Engineer: The target is UPF0147 protein EF806_02545 from Euryarchaeota.

Target sequence: MMSTKEETIRECVDIIEKIIADASVPKNIRRVVGEVRSNILDESKDIPMRATMAISLLEEISSDSNMPLPTRTKIWEVISLLETISVD

Starting antibody Fv: VH: EVQLVQSGPELKKPGASVKVSCKASGYNFTAYYMNWVRQAPGQGLEWMGWINPGDGDPTYADDFKGRFVFSLDTSVSTAYLQISSLKAEDTAVYYCERMPGGDNWGQGTLVTVSS VL: DIQVTQSPSSLSASVGDRVTITCITSTDISSYLNWYQQKPGKVPKLLISGASLLYPGVPSRFSGSGSGTDFTLTISSLQPEDVATYYCLQLYSGPLTFGQGTKVEIK

Modelled complex:
């Protein structure tokens, strides 16, 4: 049985993997999102730390005005989920 | 924590102007669009548009092209909605919301237009 | 522009009833649809994102389903605190479009 925070991480990973698999997403965005995936799955760090670092990475690419709305929406959805687990 | 705090209620006469503010805190203001949503009394939610704080470009829904102007002051992390030539049918609660489809809403600003 | 048709506009049900609200879109929006709850005098709150993802802290009696053009919000066992107006929002492309709302009341 997974905790609520672990369920939230799983949901984030599911969304992230859809972004990575979408060839219409610019390569630089897919690379950063891949880095986010590695970060949130890194069990050597506690969950609030992973969430905080992941949010920071996603915010940097969110300023890119060339990002398509569907991709931007998925990124915001991940950020919103991570915000719920970034607090101790 | 993410907070959006809107300016207080306004009572205006037809033909006047109003400027509603939405002050953001607890997040990187320029990383997220700011949405504006209208709700007339007893009515549903209407998406008015958004503004991208990264470049300051607003996008308006068709019914809100004209008298409605979105703007920003990034130095104080504040978004603004200005409505000119107010009409009685502009009476509504106006909400700001961080990023489309999120869960961070301002508390709403009631604008009442009455002679 | 993407049209969103929400039904019913209102309903009245008993505590414990299963309640179903639908949104139908004029074009395929994949899963880019959210559901919101607005209690009287309150700001809207997110229930479901991406058609089916239950937002953290939302009771598990709420669920969302659908993709493409047909979407459903289900309350498996209506509770007194669920009295509210429910809205869907398409966020596939601008301009964004809310459904007209469904007012849910207790008999």
């Amino acid at each position: 049985m997974m905790s609520t925070k672990e369920e939230t991480i799983r949901e984030c990973v599911d969304i992230i993997e859809k972004i990575i698999a979408d060839a219409s997403v610019p390569k630089n965005i897919r690379r950063v999102v891949g880095e986010v995936r590695s970060n949130i799955l890194d069990e050597s760090k506690d969950i609030p730390m992973r969430a905080t670092m992941a949010i920071s990475l996603l915010e940097e690419i969110s300023s890119d005005s060339n990002m398509p709305l569907p991709t931007r929406t998925k990124i915001w959805e991940v950020i919103s989920l991570l915000e719920t687990i970034s607090v101790d | 924590e993410v907070q959006l705090v809107q300016s207080g209620p306004e009572l205006k006469k037809p033909g006047a102007s109003v400027k509603v503010s939405c002050k953001a805190s607890g997040y990187n203001f320029t990383a997220y669009y700011m949405n504006w949503v209208r709700q007339a009394p007893g009515q549903g939610l209407e998406w008015m548009g958004w503004i991208n704080p990264g470049d300051g470009d607003p996008t308006y829904a068709d019914d809100f092209k004209g008298r409605f102007v979105f703007s920003l002051d990034t130095s104080v992390s504040t978004a603004y909605l200005q409505i000119s030539s107010l009409k009685a049918e502009d009476t509504a609660v106006y909400y700001c919301e961080r990023m489309p489809g999120g869960d961070n809403w301002g508390q709403g600003t009631l604008v009442t237009v009455s002679s | 522009d993407i049209q969103v048709t929400q039904s019913p506009s209102s309903l009245s049900a008993s505590v414990g009833d299963r309640v179903t609200i639908t949104c139908i879109t004029s074009t395929d929006i994949s899963s880019y649809l959210n559901w919101y709850q607005q209690k009287p005098g309150k700001v809207p709150k997110l229930l479901i994102s991406g058609a089916s993802l239950l937002y953290p802290g939302v009771p598990s009696r709420f669920s969302g389903s659908g993709s493409g053009t047909d979407f459903t919000l289900t309350i498996s066992s209506l509770q007194p605190e669920d009295v509210a107006t429910y809205y869907c929002l398409q966020l596939y492309s601008g301009p964004l479009t809310f459904g007209q709302g469904t007012k849910v009341e207790i008999k």

Analyst: All structures and outcomes here come from comparing computed predictions of the interface, not from measurement.

Engineer: Numbering each chain sequentially, the first mutant combines VL Y32R and VL S49P. What happens?

Analyst: VL Tyr32 lies against target Pro70, Thr73 and Lys74, hydrogen-bonding to the lysine, while framework VL Ser49 hydrogen-bonds to target Glu77. The model finds the mutant far less likely to bind and cannot place it reliably. Arginine may repel that lysine, and proline lacks serine's hydroxyl, but their effects cannot be separated.

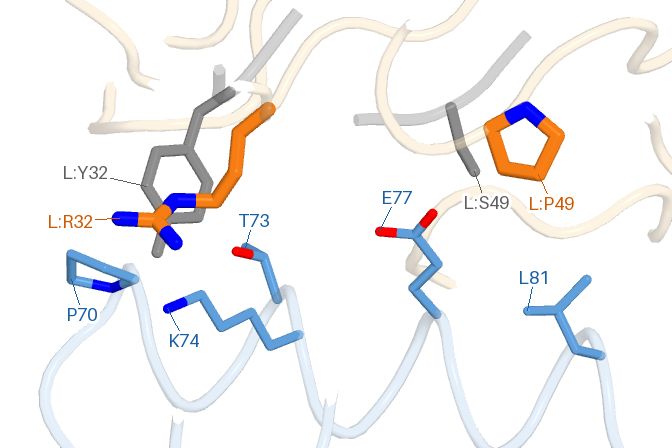
VL Y32R and S49P near target Pro70, Thr73, Lys74 and Glu77, with old side chains gray, new ones orange and target residues blue. Dashes in these pictures mark polar contacts in a single prediction; the text follows the consensus of the predictions, so the two can differ.

Engineer: What about VH A31Y in CDR-H1, where alanine rests against target Glu59?

Analyst: Binding becomes much less likely, by the model. No dependable pose emerges, perhaps because the ring cannot fit where a methyl group does.

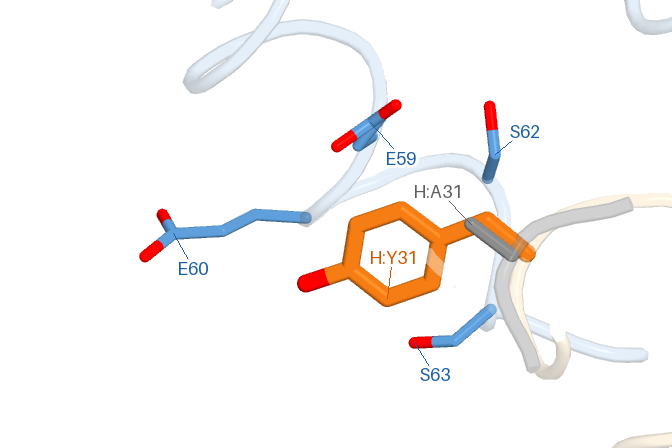
VH A31Y overlaid on the earlier pose, near target Glu59, Glu60, Ser62 and Ser63.

Engineer: And VH A31I together with VH Y33K?

Analyst: Alongside alanine's contact with target Glu59, VH Tyr33 meets target Arg72 and Trp76 and hydrogen-bonds to the arginine. This pair is predicted to be far less likely to bind, and its placement is uncertain. Isoleucine could crowd the site, or lysine could repel the arginine.

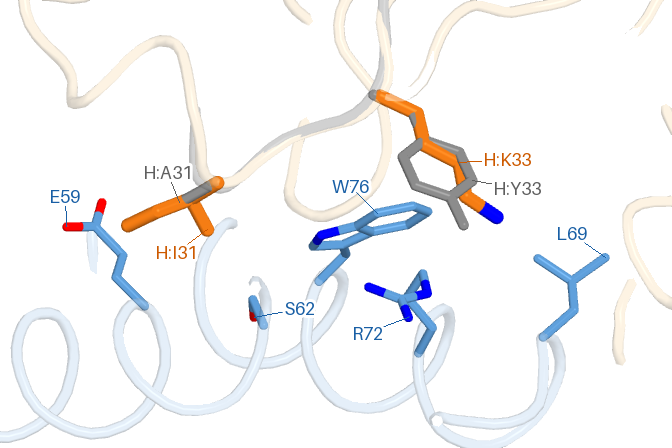
VH A31I and Y33K overlaid on the earlier pose, near target Glu59, Arg72 and Trp76.

Engineer: VH Met99 in CDR-H3 presses against target Trp76. How does VH M99F fare?

Analyst: It is less likely to bind, by the model. Phenylalanine meets target Leu69 instead, VH Tyr33 loses target Trp76, and the salt bridge from VH Arg98 to target Glu83 disappears. Despite new contacts elsewhere, the rigid ring seems to fit less well than flexible methionine.

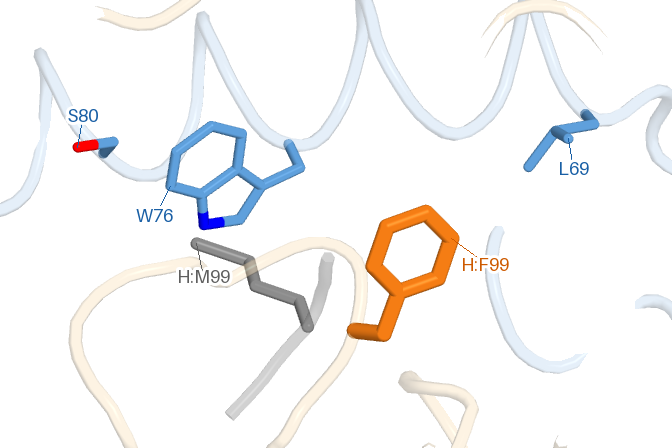
VH M99F with target Leu69, Trp76 and Ser80.

Engineer: What does VL P56D do in CDR-L2, where proline touches target Leu81 and Thr84?

Analyst: The predicted chance of binding falls sharply, with no trustworthy pose. A charged carboxylate probably suits the leucine's nonpolar surface poorly.

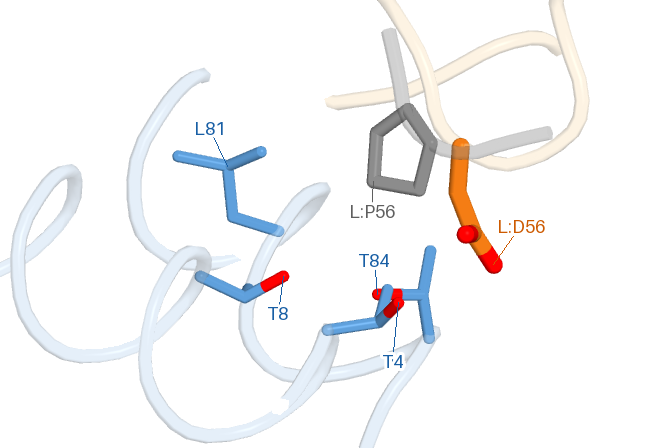
VL P56D overlaid on the earlier pose, near target Thr8, Leu81 and Thr84.

Engineer: Back at the alanine beside target Glu59, what about VH A31G?

Analyst: The model makes binding far less likely and settles on no clear arrangement. Glycine removes the methyl group and loosens the backbone. Given the larger replacements too, alanine appears to be the size that fits.

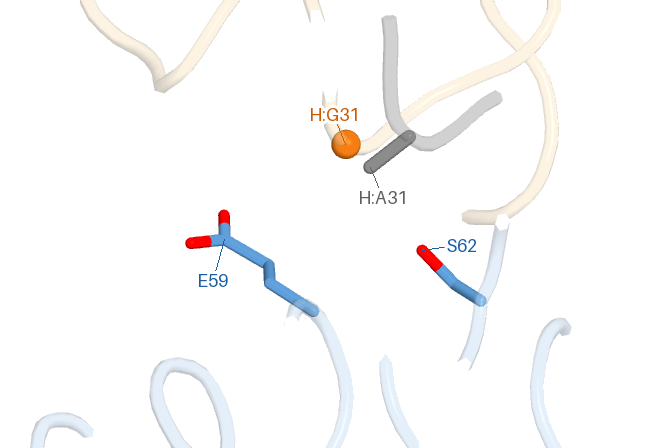
VH A31G with target Glu59 and Ser62.

Engineer: VL Tyr92 in CDR-L3 leans on target Pro70. What follows from VL Y92G?

Analyst: Predicted binding is about as likely as before, so the starting design remains the current lead. Glycine only grazes target Leu69 and Pro70, but new hydrogen bonds from CDR-H1 to target Glu59 and Ser62 may compensate.

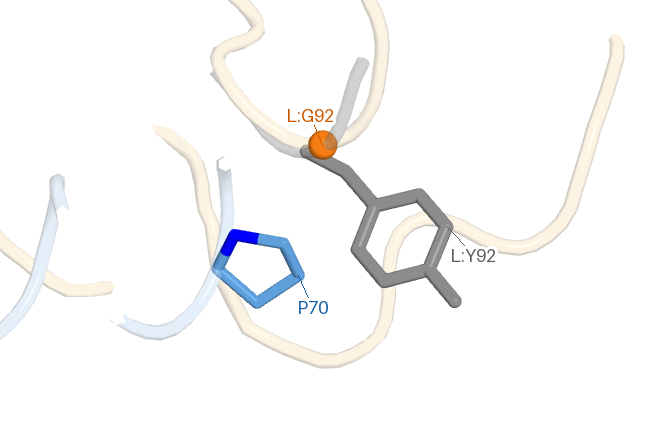
VL Y92G with target Pro70.

Engineer: And VH Y33F, at the tyrosine that contacts target Trp76 and hydrogen-bonds to target Arg72?

Analyst: This mutant is more likely to bind, by the model, and becomes the current lead. The ring loses the hydrogen bond but keeps both neighbors and adds target Ser63. VH Ala31 and VH Asn52 gain hydrogen bonds to target Ser62 and Ser63 respectively, and VH Met99 reaches target Ile79. The benefit may come from this wider settling.

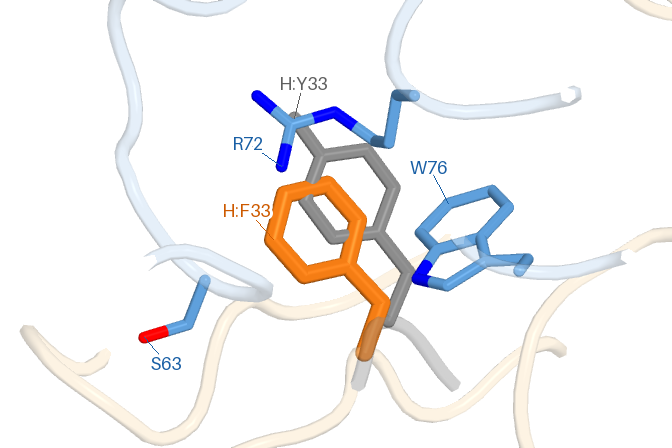
VH Y33F with target Ser63, Arg72 and Trp76.

Engineer: Suppose VH F33Y is combined with VH R98Y.

Analyst: The phenylalanine touches target Ser63, Arg72 and Trp76, and the CDR-H3 arginine pairs with target Glu83. Binding is far less likely in the prediction. The pose changes, with VH Tyr33 against target Val87 and VH Tyr98 just brushing target Glu59. Since the starting design accommodates VH Tyr33, losing the arginine is the likelier cause.

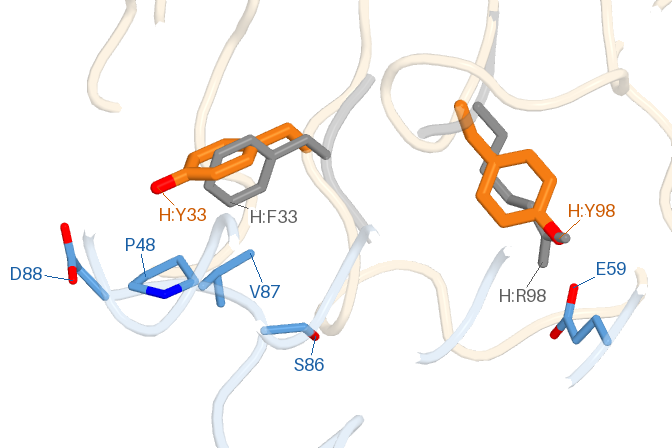
VH F33Y and R98Y, with the old binder overlaid on the new pose, near target Glu59 and Val87.

Engineer: VH Asp103 in CDR-H3 has no consistent target contact. What about VH D103M?

Analyst: The model rates it more likely to bind, making it the current lead. Methionine has no consistent partner either, so the contacts do not explain the gain.

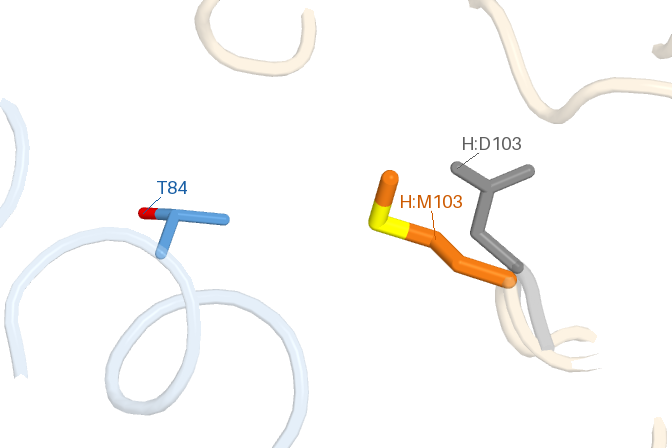
VH D103M with target Thr84.

Engineer: How about VH M99P, where methionine now lies against target Trp76 and Ile79?

Analyst: That leaves the design much less likely to bind, by the model. Proline keeps only the tryptophan contact, and VL Tyr55 loses target Leu81, although VH Pro100 gains target Ser80. Again, a long, flexible side chain seems to suit this spot.

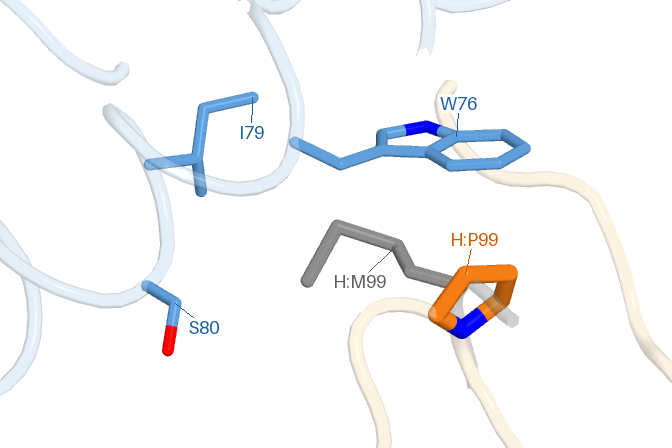
VH M99P with target Trp76, Ile79 and Ser80.

Engineer: Neighboring VH Pro100 also touches target Trp76. What does VH P100A do?

Analyst: Modelled binding becomes far less likely, and no reliable pose remains. Proline may both hold CDR-H3 in shape and offer its ring to the tryptophan.

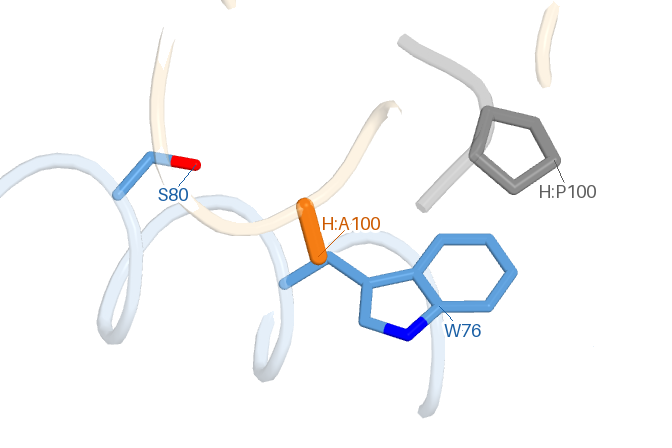
VH P100A overlaid on the earlier pose, near target Trp76 and Ser80.

Engineer: And VL L53N in CDR-L2, where leucine touches target Glu11, Glu77 and Leu81?

Analyst: It comes out less likely to bind in the model. Asparagine hydrogen-bonds to target Glu77, which apparently does not repay the lost packing.

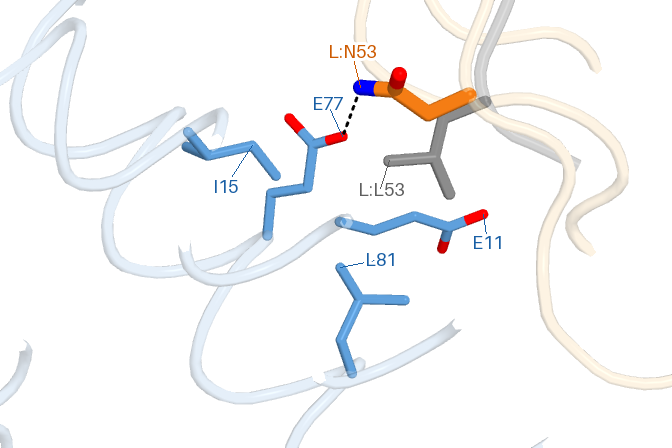
VL L53N with target Glu11, Ile15, Glu77 and Leu81.

Engineer: What happens with VL S31D plus VL Y55F?

Analyst: VL Ser31 in CDR-L1 has no regular target partner, while VL Tyr55 in CDR-L2 rests on target Ser80 and Leu81. The model finds this mutant more likely to bind, so both replacements join the current lead. Aspartate forms salt bridges with target Lys18 and Lys74. Phenylalanine keeps tyrosine's contacts and adds target Thr84, which VH Met103 now touches too. Charge pairing and extra packing may both help, but neither replacement is tested alone.

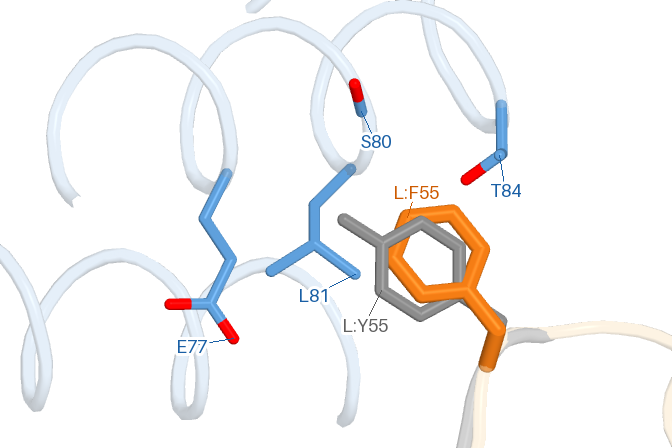
VL Y55F with target Glu77, Ser80, Leu81 and Thr84.

Engineer: VH Arg98 forms a salt bridge with target Glu83, which VH Asn104 only skims. What about VH R98N with VH N104Q?

Analyst: By the model, binding is less likely. Neither new residue keeps a stable target contact. The missing salt bridge plausibly outweighs packing gained elsewhere, though either replacement could contribute.

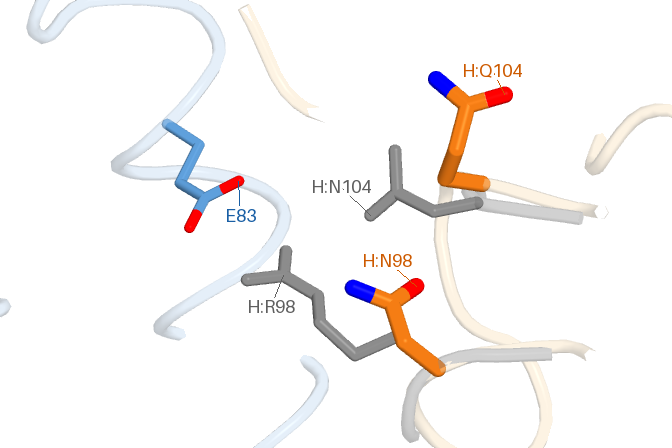
VH R98N and N104Q with target Glu83.

Engineer: What about VH F33Y alone, with phenylalanine now against target Arg72 and Trp76?

Analyst: The predicted likelihood of binding hardly moves, and the current lead keeps phenylalanine. Tyrosine retains both contacts, restores the hydrogen bond to the arginine and touches target Ser63. Phenylalanine's earlier advantage may depend on the surrounding sequence.

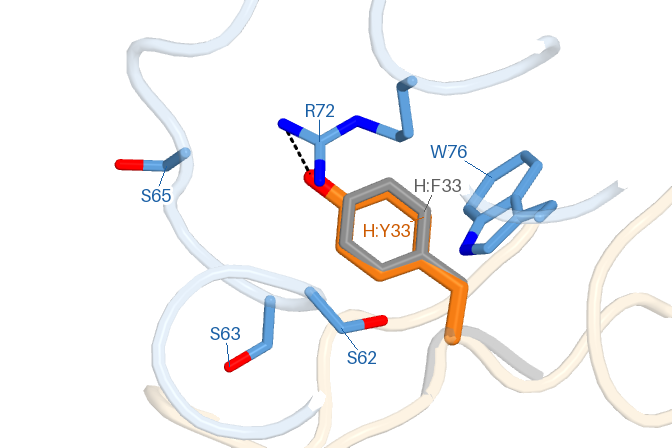
VH F33Y with target Ser63, Arg72 and Trp76.

Engineer: And VH G54N in CDR-H2, where glycine makes glancing contact with target Ser63?

Analyst: It is about equally likely to bind, by the model, so glycine stays. Asparagine's contact is just as faint, suggesting a peripheral position.

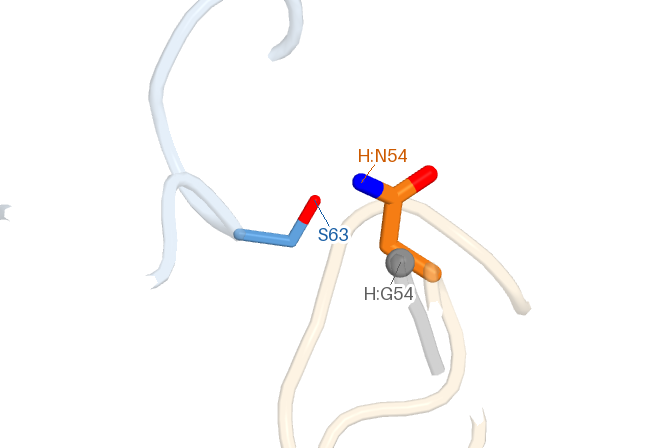
VH G54N with target Ser63.

Engineer: Which design is best overall?

Analyst: The one carrying VH Y33F, VH D103M, VL S31D and VL Y55F. By the model, it is far more likely to bind than the starting design, and its interface is confidently predicted.

Final sequence: VH: EVQLVQSGPELKKPGASVKVSCKASGYNFTAYFMNWVRQAPGQGLEWMGWINPGDGDPTYADDFKGRFVFSLDTSVSTAYLQISSLKAEDTAVYYCERMPGGMNWGQGTLVTVSS VL: DIQVTQSPSSLSASVGDRVTITCITSTDISDYLNWYQQKPGKVPKLLISGASLLFPGVPSRFSGSGSGTDFTLTISSLQPEDVATYYCLQLYSGPLTFGQGTKVEIK

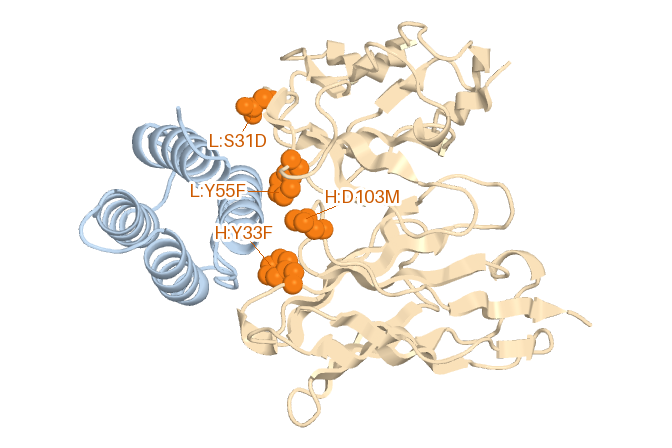
The final complex, with the target pale blue, the binder pale orange and side chains that differ from the start as orange spheres.

Engineer: So what does this target want from a binder?

Analyst: The predictions favor nonpolar packing around target Trp76, supplied by an aromatic ring at VH position 33, flexible VH Met99 and rigid VH Pro100. A second patch, at target Leu81 and Thr84, suits VL Leu53, VL Phe55, VL Pro56 and VH Met103.

Around these patches, they favor complementary charges: VH Arg98 for target Glu83, and probably VL Asp31 for target Lys18 and Lys74. Small VH Ala31 is worth keeping, as are VL Tyr32 and VL Ser49, though those two are only tested together.

They disfavor enlarging or shrinking VH Ala31, putting phenylalanine or proline in place of VH Met99, giving up VH Arg98 or VH Pro100, and introducing polar side chains at VL positions 53 and 56.